# Recognising the strands and loops of PemK with a helical minibinder

The bacterial growth inhibitor PemK poses a problem of mixed chemistry. The site considered here combines strands bearing aliphatic side chains with loops that display lysines and polar backbone groups. A binder has to cover the nonpolar parts while compensating any polar group from which it displaces water. Here a 92-residue helical minibinder faces that task.

The target sequence is: MSKGRIVLVPFPFTDLSGQKVRPALILHVSRGEDCIVAFITSGVPKKKYPFDVRIKASSRNGLKLDSVIKIDKIATLQKKIVIGELGTLESVAMQAVDRAIRKLLQL

The starting binder is: ESLRERLLRALRREYRKYVRSFRAEAAARGASPGKRREGLRRLRRQFRAERRDIRNGSEEFEEDDEEEYILFLNFEASWEYYFLYIARQILQ

Folding the sequences together gives this model.
Amino acid sequence: MSKGRIVLVPFPFTDLSGQKVRPALILHVSRGEDCIVAFITSGVPKKKYPFDVRIKASSRNGLKLDSVIKIDKIATLQKKIVIGELGTLESVAMQAVDRAIRKLLQL
Amino acid sequence: ESLRERLLRALRREYRKYVRSFRAEAAARGASPGKRREGLRRLRRQFRAERRDIRNGSEEFEEDDEEEYILFLNFEASWEYYFLYIARQILQ
């Protein structure tokens, strides 16, 4: 597990119902129990949002459909809940992610 | 006809698809009857939970057909990722 990996994580519904599994991009792996991720949604709308990074599905990244990394949907998760790895985000896309993070945090 | 009815139809389609896939994968791996029952139980629990959410959800207006199309794509992909999780958890 390292920055740039695309992983599967469980994501609770808004009520007490079942559990969805979603892809996520690893942004940071702490020395402790936690990691920081940005969630990924399947499908690429024509409408552009300021912190969405569009990515094409590939064998390298392991995504099933062209998708969007939601840079404004960041969460801290326990490493142990990560179900497994799908692949690795391409370096060009990772550069776009880094730029979006700087913009989001006003750095 | 309504978005809710279409989502329920898509939900039933995805559920049936992945019950078949789970049974095939379980058979291919020689999974015990207990593992087969547990996997099917989890798929049915997920189906019932999502059905409840669709039935009880507030009306969400989609701005256009593209947003609705993306909604359905994301819904289908979510089921595929959920199936991968279940297969790994139970059949690994």

Every structure and effect described is a prediction, with no binding measurement behind it. Each variant is made from the working design, the best so far, and is compared with it.

## Helix 4 and the target's strands

The first variant combines Y to F at position 81 with R to N at position 88, and it is far inferior by the score. In the starting binder, Y81 of helix 4 lies among target L8, V21, P23, K64 and L86 and hydrogen-bonds to the K64 backbone. Binder R88 only grazes the target. The variant has no reliably predicted placement. Loss of the tyrosine hydroxyl is a plausible cause, but the two mutations are not separated.

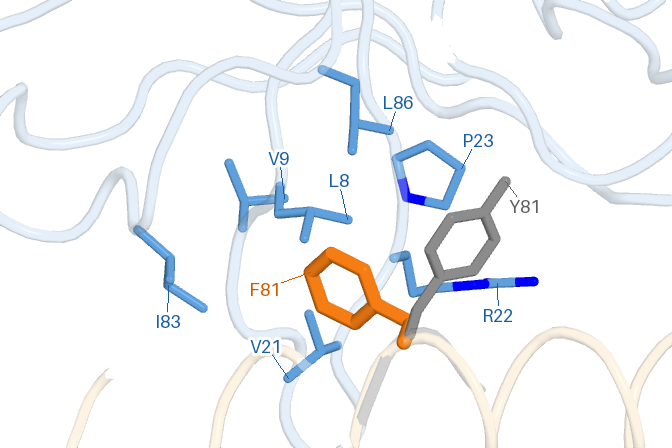
Y to F at position 81, overlaid on the earlier pose, with the old side chain gray, the new one orange and target residues including L8, P23 and L86 blue. These views use one predicted model apiece and draw its polar contacts as dashes; some don't hold up in repeat predictions, and the text doesn't count them.

Changing N to Y at position 74 gives a variant that the score rates far inferior. Binder N74 rests against target S42 and hydrogen-bonds to its backbone, whereas the variant cannot be placed with confidence. A bulky ring probably cannot reproduce the close polar contact of a short amide.

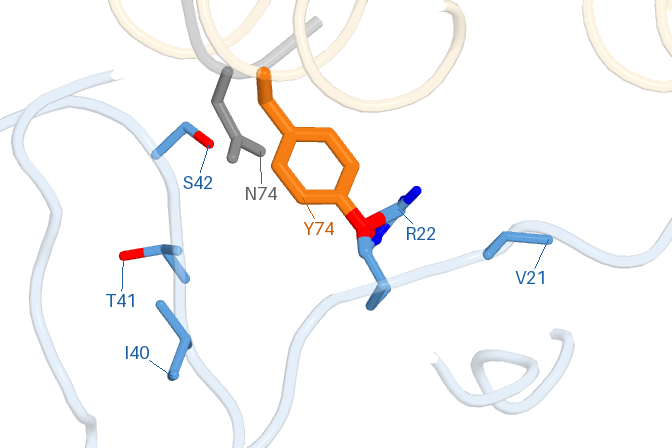
N to Y at position 74, beside target R22, T41 and S42.

With S to Q at position 78 and R to N at position 88, the result is inferior by the score. Binder S78 only brushes target K20 and V21, while Q78 lies against both and hydrogen-bonds to the V21 backbone. Binder Y82 also meets V21, and position 88 loses its faint contact. These apparent gains do not explain the decline. Since a defined complex survives with N88, suspicion in the first variant falls more heavily on F81.

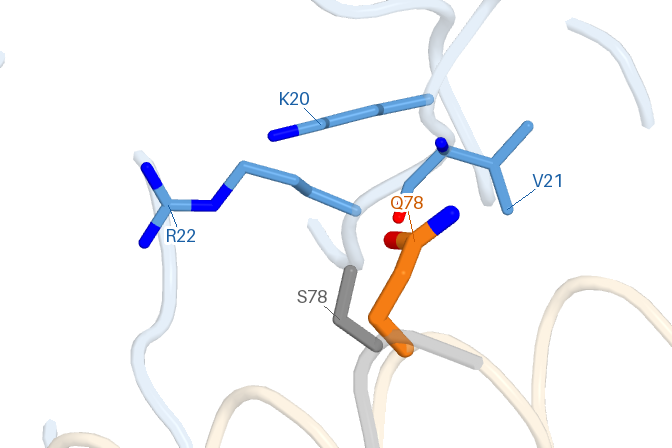
S to Q at position 78, with target K20, V21 and R22.

The single mutation Y to Q at position 81 is inferior by a wide margin. No dependable complex is predicted. Glutamine can form hydrogen bonds, but it presumably lacks the reach and flat surface with which tyrosine both meets the target K64 backbone and covers the neighbouring nonpolar side chains.

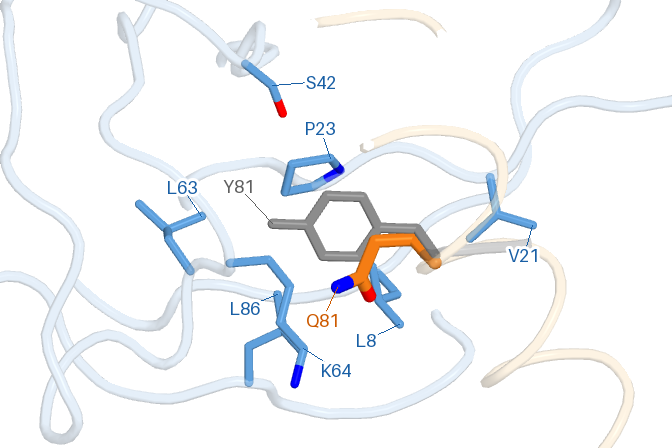
Y to Q at position 81, overlaid on the earlier pose among target L8, P23, K64 and L86.

Pairing E to K at position 63 with N to Y at position 74 proves far inferior. Binder E63 has no lasting contact with the target, while N74 holds the backbone of target S42. The placement again becomes uncertain. Y74 is enough to do that alone, so the variant says little about the charge reversal.

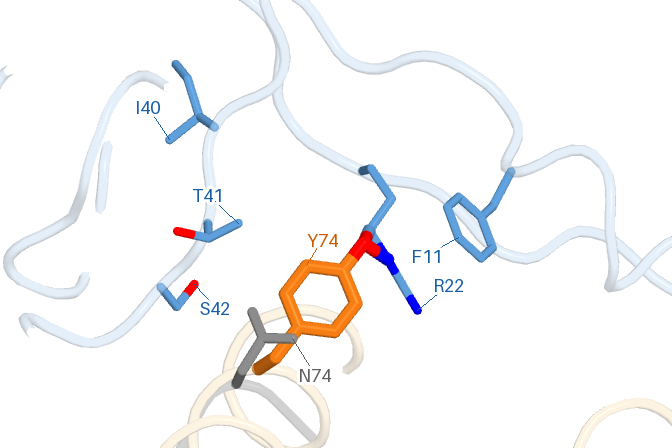
N to Y at position 74, near target R22, I40 and S42.

Q to F at position 46, together with Y to F at position 81, is much inferior by the score. Binder Q46, in helix 2, leans on target F13 and hydrogen-bonds to the backbone of target Q19. Both mutations therefore replace a backbone partner with a purely nonpolar ring, which may be why no clear binding geometry emerges.

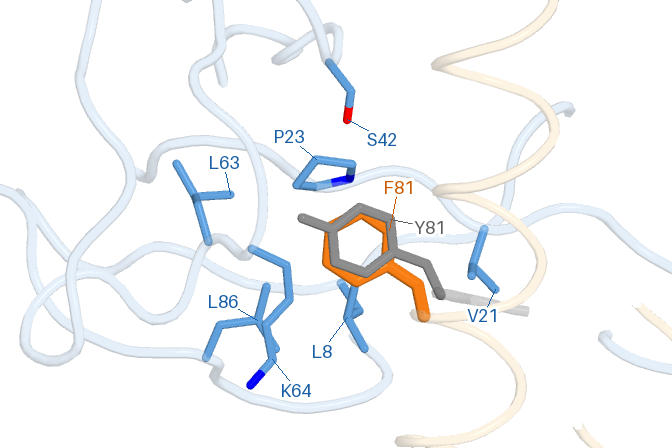
Y to F at position 81, surrounded by target L8, V21, P23 and K64.

A variant carrying Y to W at position 81 and Y to F at position 85 comes out far inferior. The original tyrosines cover adjoining ground, with binder Y85 on target V21 and I83. Both replacements are aromatic, yet the binder has no trustworthy placement. Aromatic character alone seems insufficient at one or both positions.

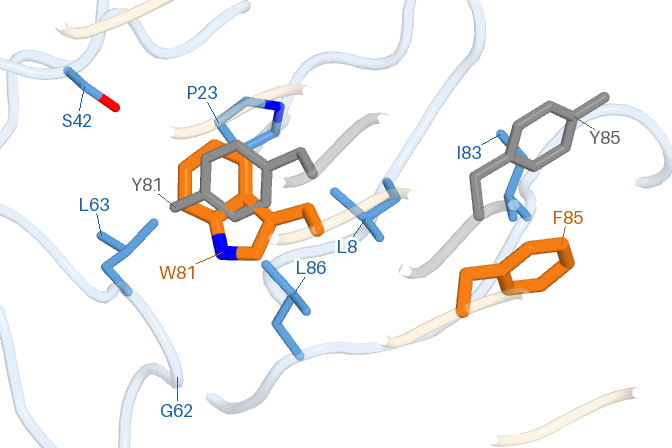
Y to W at position 81 and Y to F at position 85, with target L8, P23, I83 and L86.

For A to I at position 77, the score is far inferior. Binder A77 makes only light contact with target S42 and L65, and isoleucine leaves the complex unresolved. A light contact need not imply spare room: a branched side chain between binder N74 and Y81 may hold the helix away from the surface.

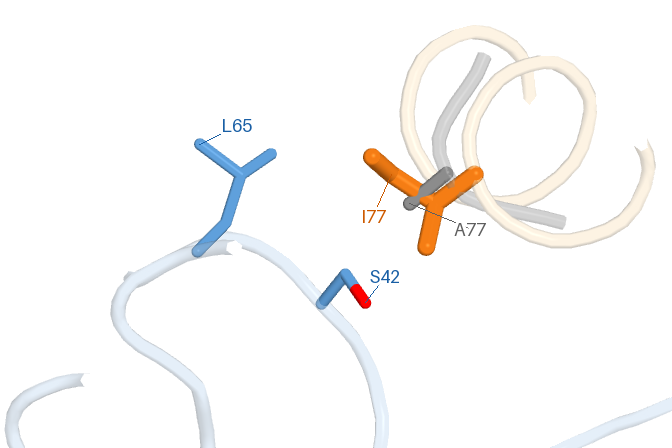
A to I at position 77, facing target S42 and L65.

## The target's loops opposite helices 2 and 4

The combination of Q to S at position 46 and I to D at position 70 is greatly inferior by the score. In the working design, Q46 meets target F13 and Q19, and I70 covers target G43, V44 and P45. The variant yields no reliable arrangement. Forcing a carboxylate against that uncharged stretch is likely to be costly, though this pair alone cannot apportion the effect.

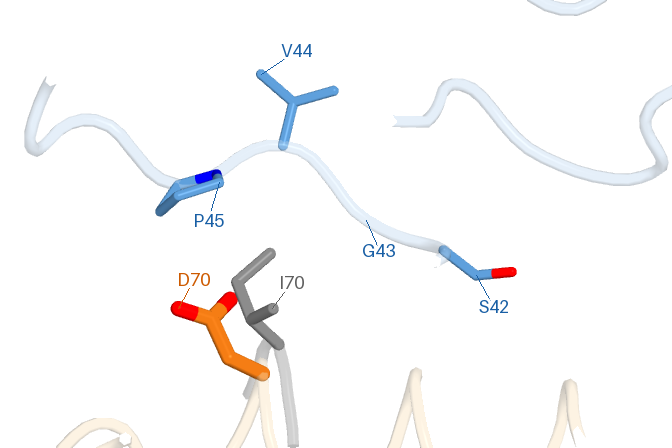
I to D at position 70, overlaid on the earlier pose beside target G43, V44 and P45.

Introducing A to Y at position 77 and Y to T at position 85 gives an inferior variant. Its placement is also doubtful. Tyrosine may crowd the space by target S42 and L65, while threonine may be too short to cover target V21 and I83.

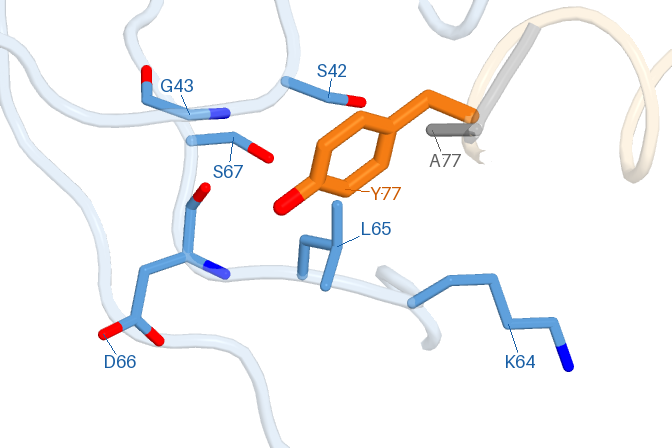
A to Y at position 77, overlaid on the earlier pose near target S42, K64 and L65.

On its own, Q to S at position 46 is superior by the score. Serine gives up the contact with target F13 but keeps the hydrogen bond to the Q19 backbone. Elsewhere, binder Y82 settles on target V21 and binder L84 on target K64. Making the same bond with a shorter side chain perhaps lets the binder seat more closely. S46 enters the working design, and the result points to D70 as the harmful member of the earlier pair.

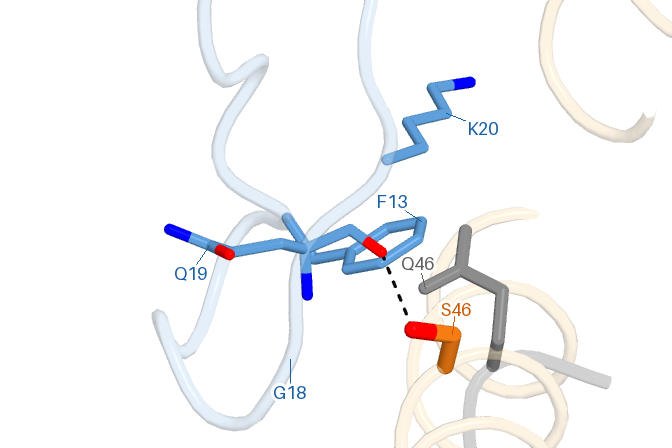
Q to S at position 46, with target F13, G18, Q19 and K20.

## Charged groups around the site

D to E at position 64 with N to D at position 74 yields a superior score. Binder D74, nearly the shape of asparagine, stays against target T41 and S42, retains the S42 backbone bond and adds a salt bridge to target R22. Binder position 64 exchanges a salt bridge to target K47 for a glancing contact with target Y49. The new ion pair is the likelier source of the gain, although neither mutation is tested alone. Both are carried forward.

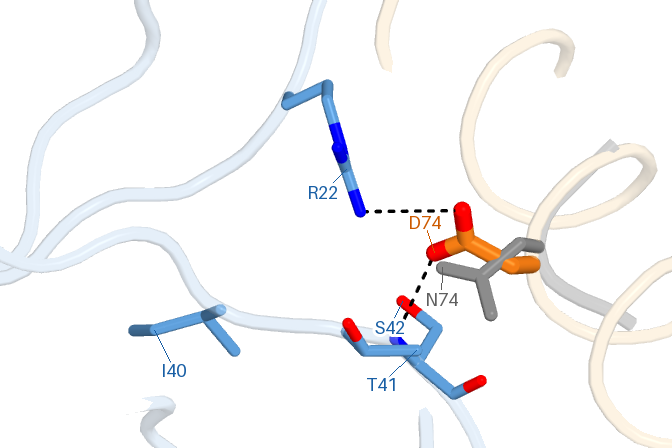
N to D at position 74, beside target R22, T41 and S42.

The variant with E to Y at position 64 and E to Q at position 80 is far inferior. Binder Y64 loses the marginal contact with target Y49, Q80 lies against target K64 as the glutamate does, and the bond from binder S46 to target Q19, unsteady in the working design, reappears. These modest changes do not account for so large a drop. Removing two negative charges near a lysine-rich surface may weaken the predicted attraction.

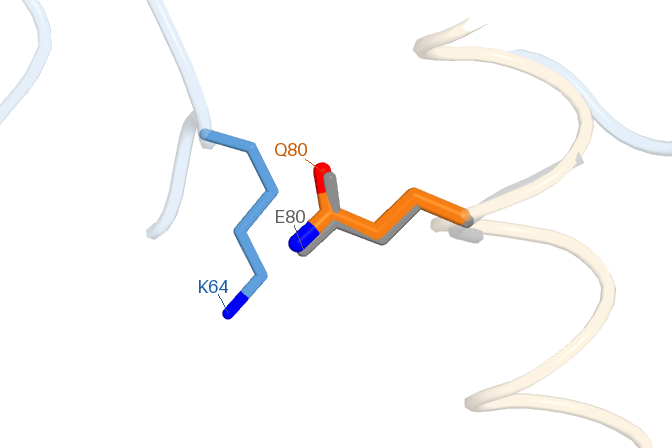
E to Q at position 80, next to target K64.

Mutating E to G at position 50 and E to R at position 67 leaves the score far inferior. In the working design, E50 forms a salt bridge with target K20, and E67 skims target K46 and K47. The variant has no well-defined position on the target. Glycine removes the ion pair and may loosen helix 2, while arginine probably repels the lysines.

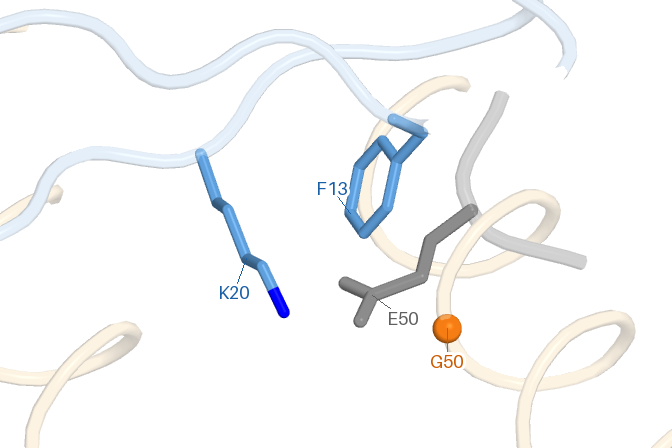
E to G at position 50, with target F13 and K20.

With D to F at position 65 and L to D at position 84, the variant is superior by the score. Binder L84 merely rests on target K64, whereas D84 forms a salt bridge with it. Binder D65 lightly touches target Y49, K70 and K73, and F65 makes no persistent contact. In addition, binder E67 engages target P45 and the K46 backbone, and binder S46 regains its bond to target Q19. Charge pairing at position 84 is a reasonable explanation, but an indirect contribution from F65 cannot be excluded. The working design takes both mutations.

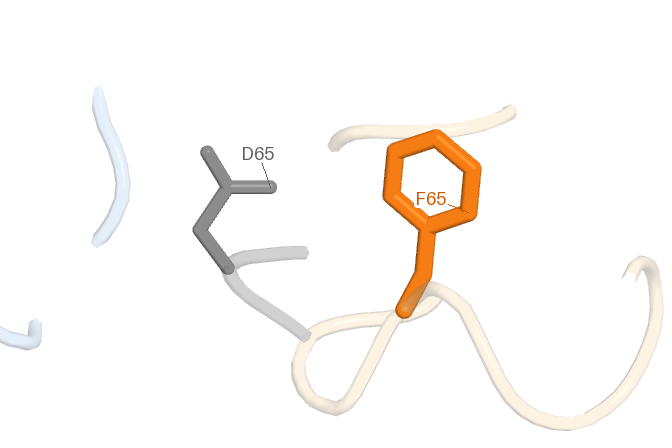
D to F at position 65, with the old binder overlaid on the new pose and no target residue near enough to be drawn.

The charge reversal D to K at position 53 is far inferior by the score. Binder D53 only grazes target F13 and T14, yet with lysine no convincing complex is predicted. In the starting design D53 sits near target D15, so a positive charge might seem suitable. The contacts offer no clear reason for the result.

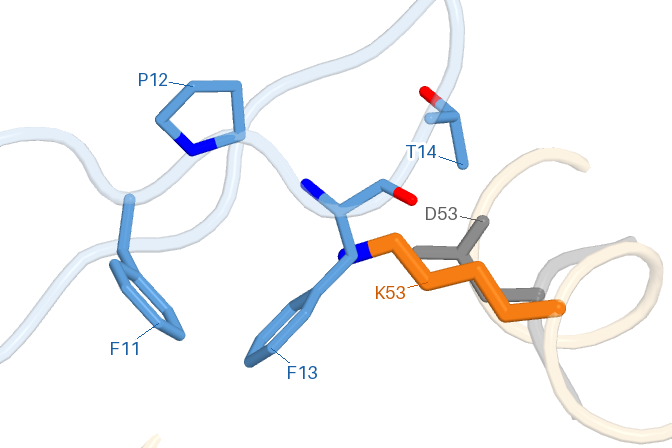
D to K at position 53, overlaid on the earlier pose near target F13 and T14.

## The interface as a whole

The best design carries S46, E64, F65, D74 and D84. It is far superior to the start by the score, and its interface is predicted with confidence.

Its sequence is: ESLRERLLRALRREYRKYVRSFRAEAAARGASPGKRREGLRRLRRSFRAERRDIRNGSEEFEEEFEEEYILFLDFEASWEYYFDYIARQILQ

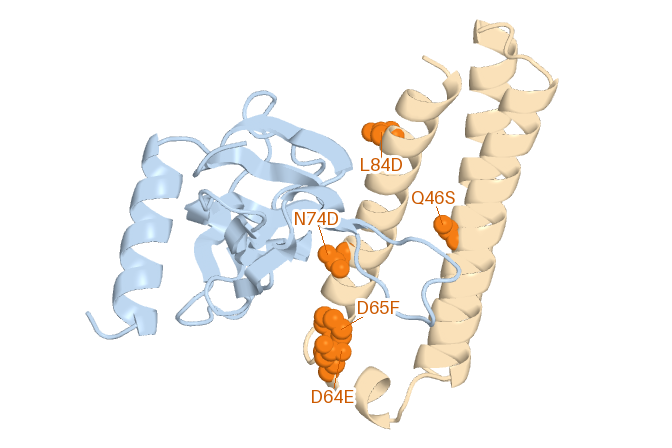
The final complex, with the target pale blue, the binder pale orange and side chains that differ from the start as orange spheres.

The predictions favor a helix 4 that joins nonpolar coverage to backbone recognition. Tyrosine at position 81 does both, covering target L8, P23 and L86 while bonding to the K64 backbone. Binder I70, L73, Y82 and Y85 extend the covered surface. Position 74 suits a short hydrogen-bonding side chain against target S42. Aspartate there can also pair with target R22, although that bridge is absent from the final model.

Around this core, the predictions favor serine at position 46 for the target Q19 backbone, and acidic side chains near the target's lysines: binder E50 by K20, E67 by K46 and K47, and E80 and D84 by K64. They also favor keeping binder D53, for reasons that are unclear.

They disfavor replacing binder Y81 or adding bulk at positions 74 and 77. On the less direct evidence of paired mutations, they also disfavor a longer side chain at position 78, a carboxylate at position 70 and the removal of acids that face the target's lysines.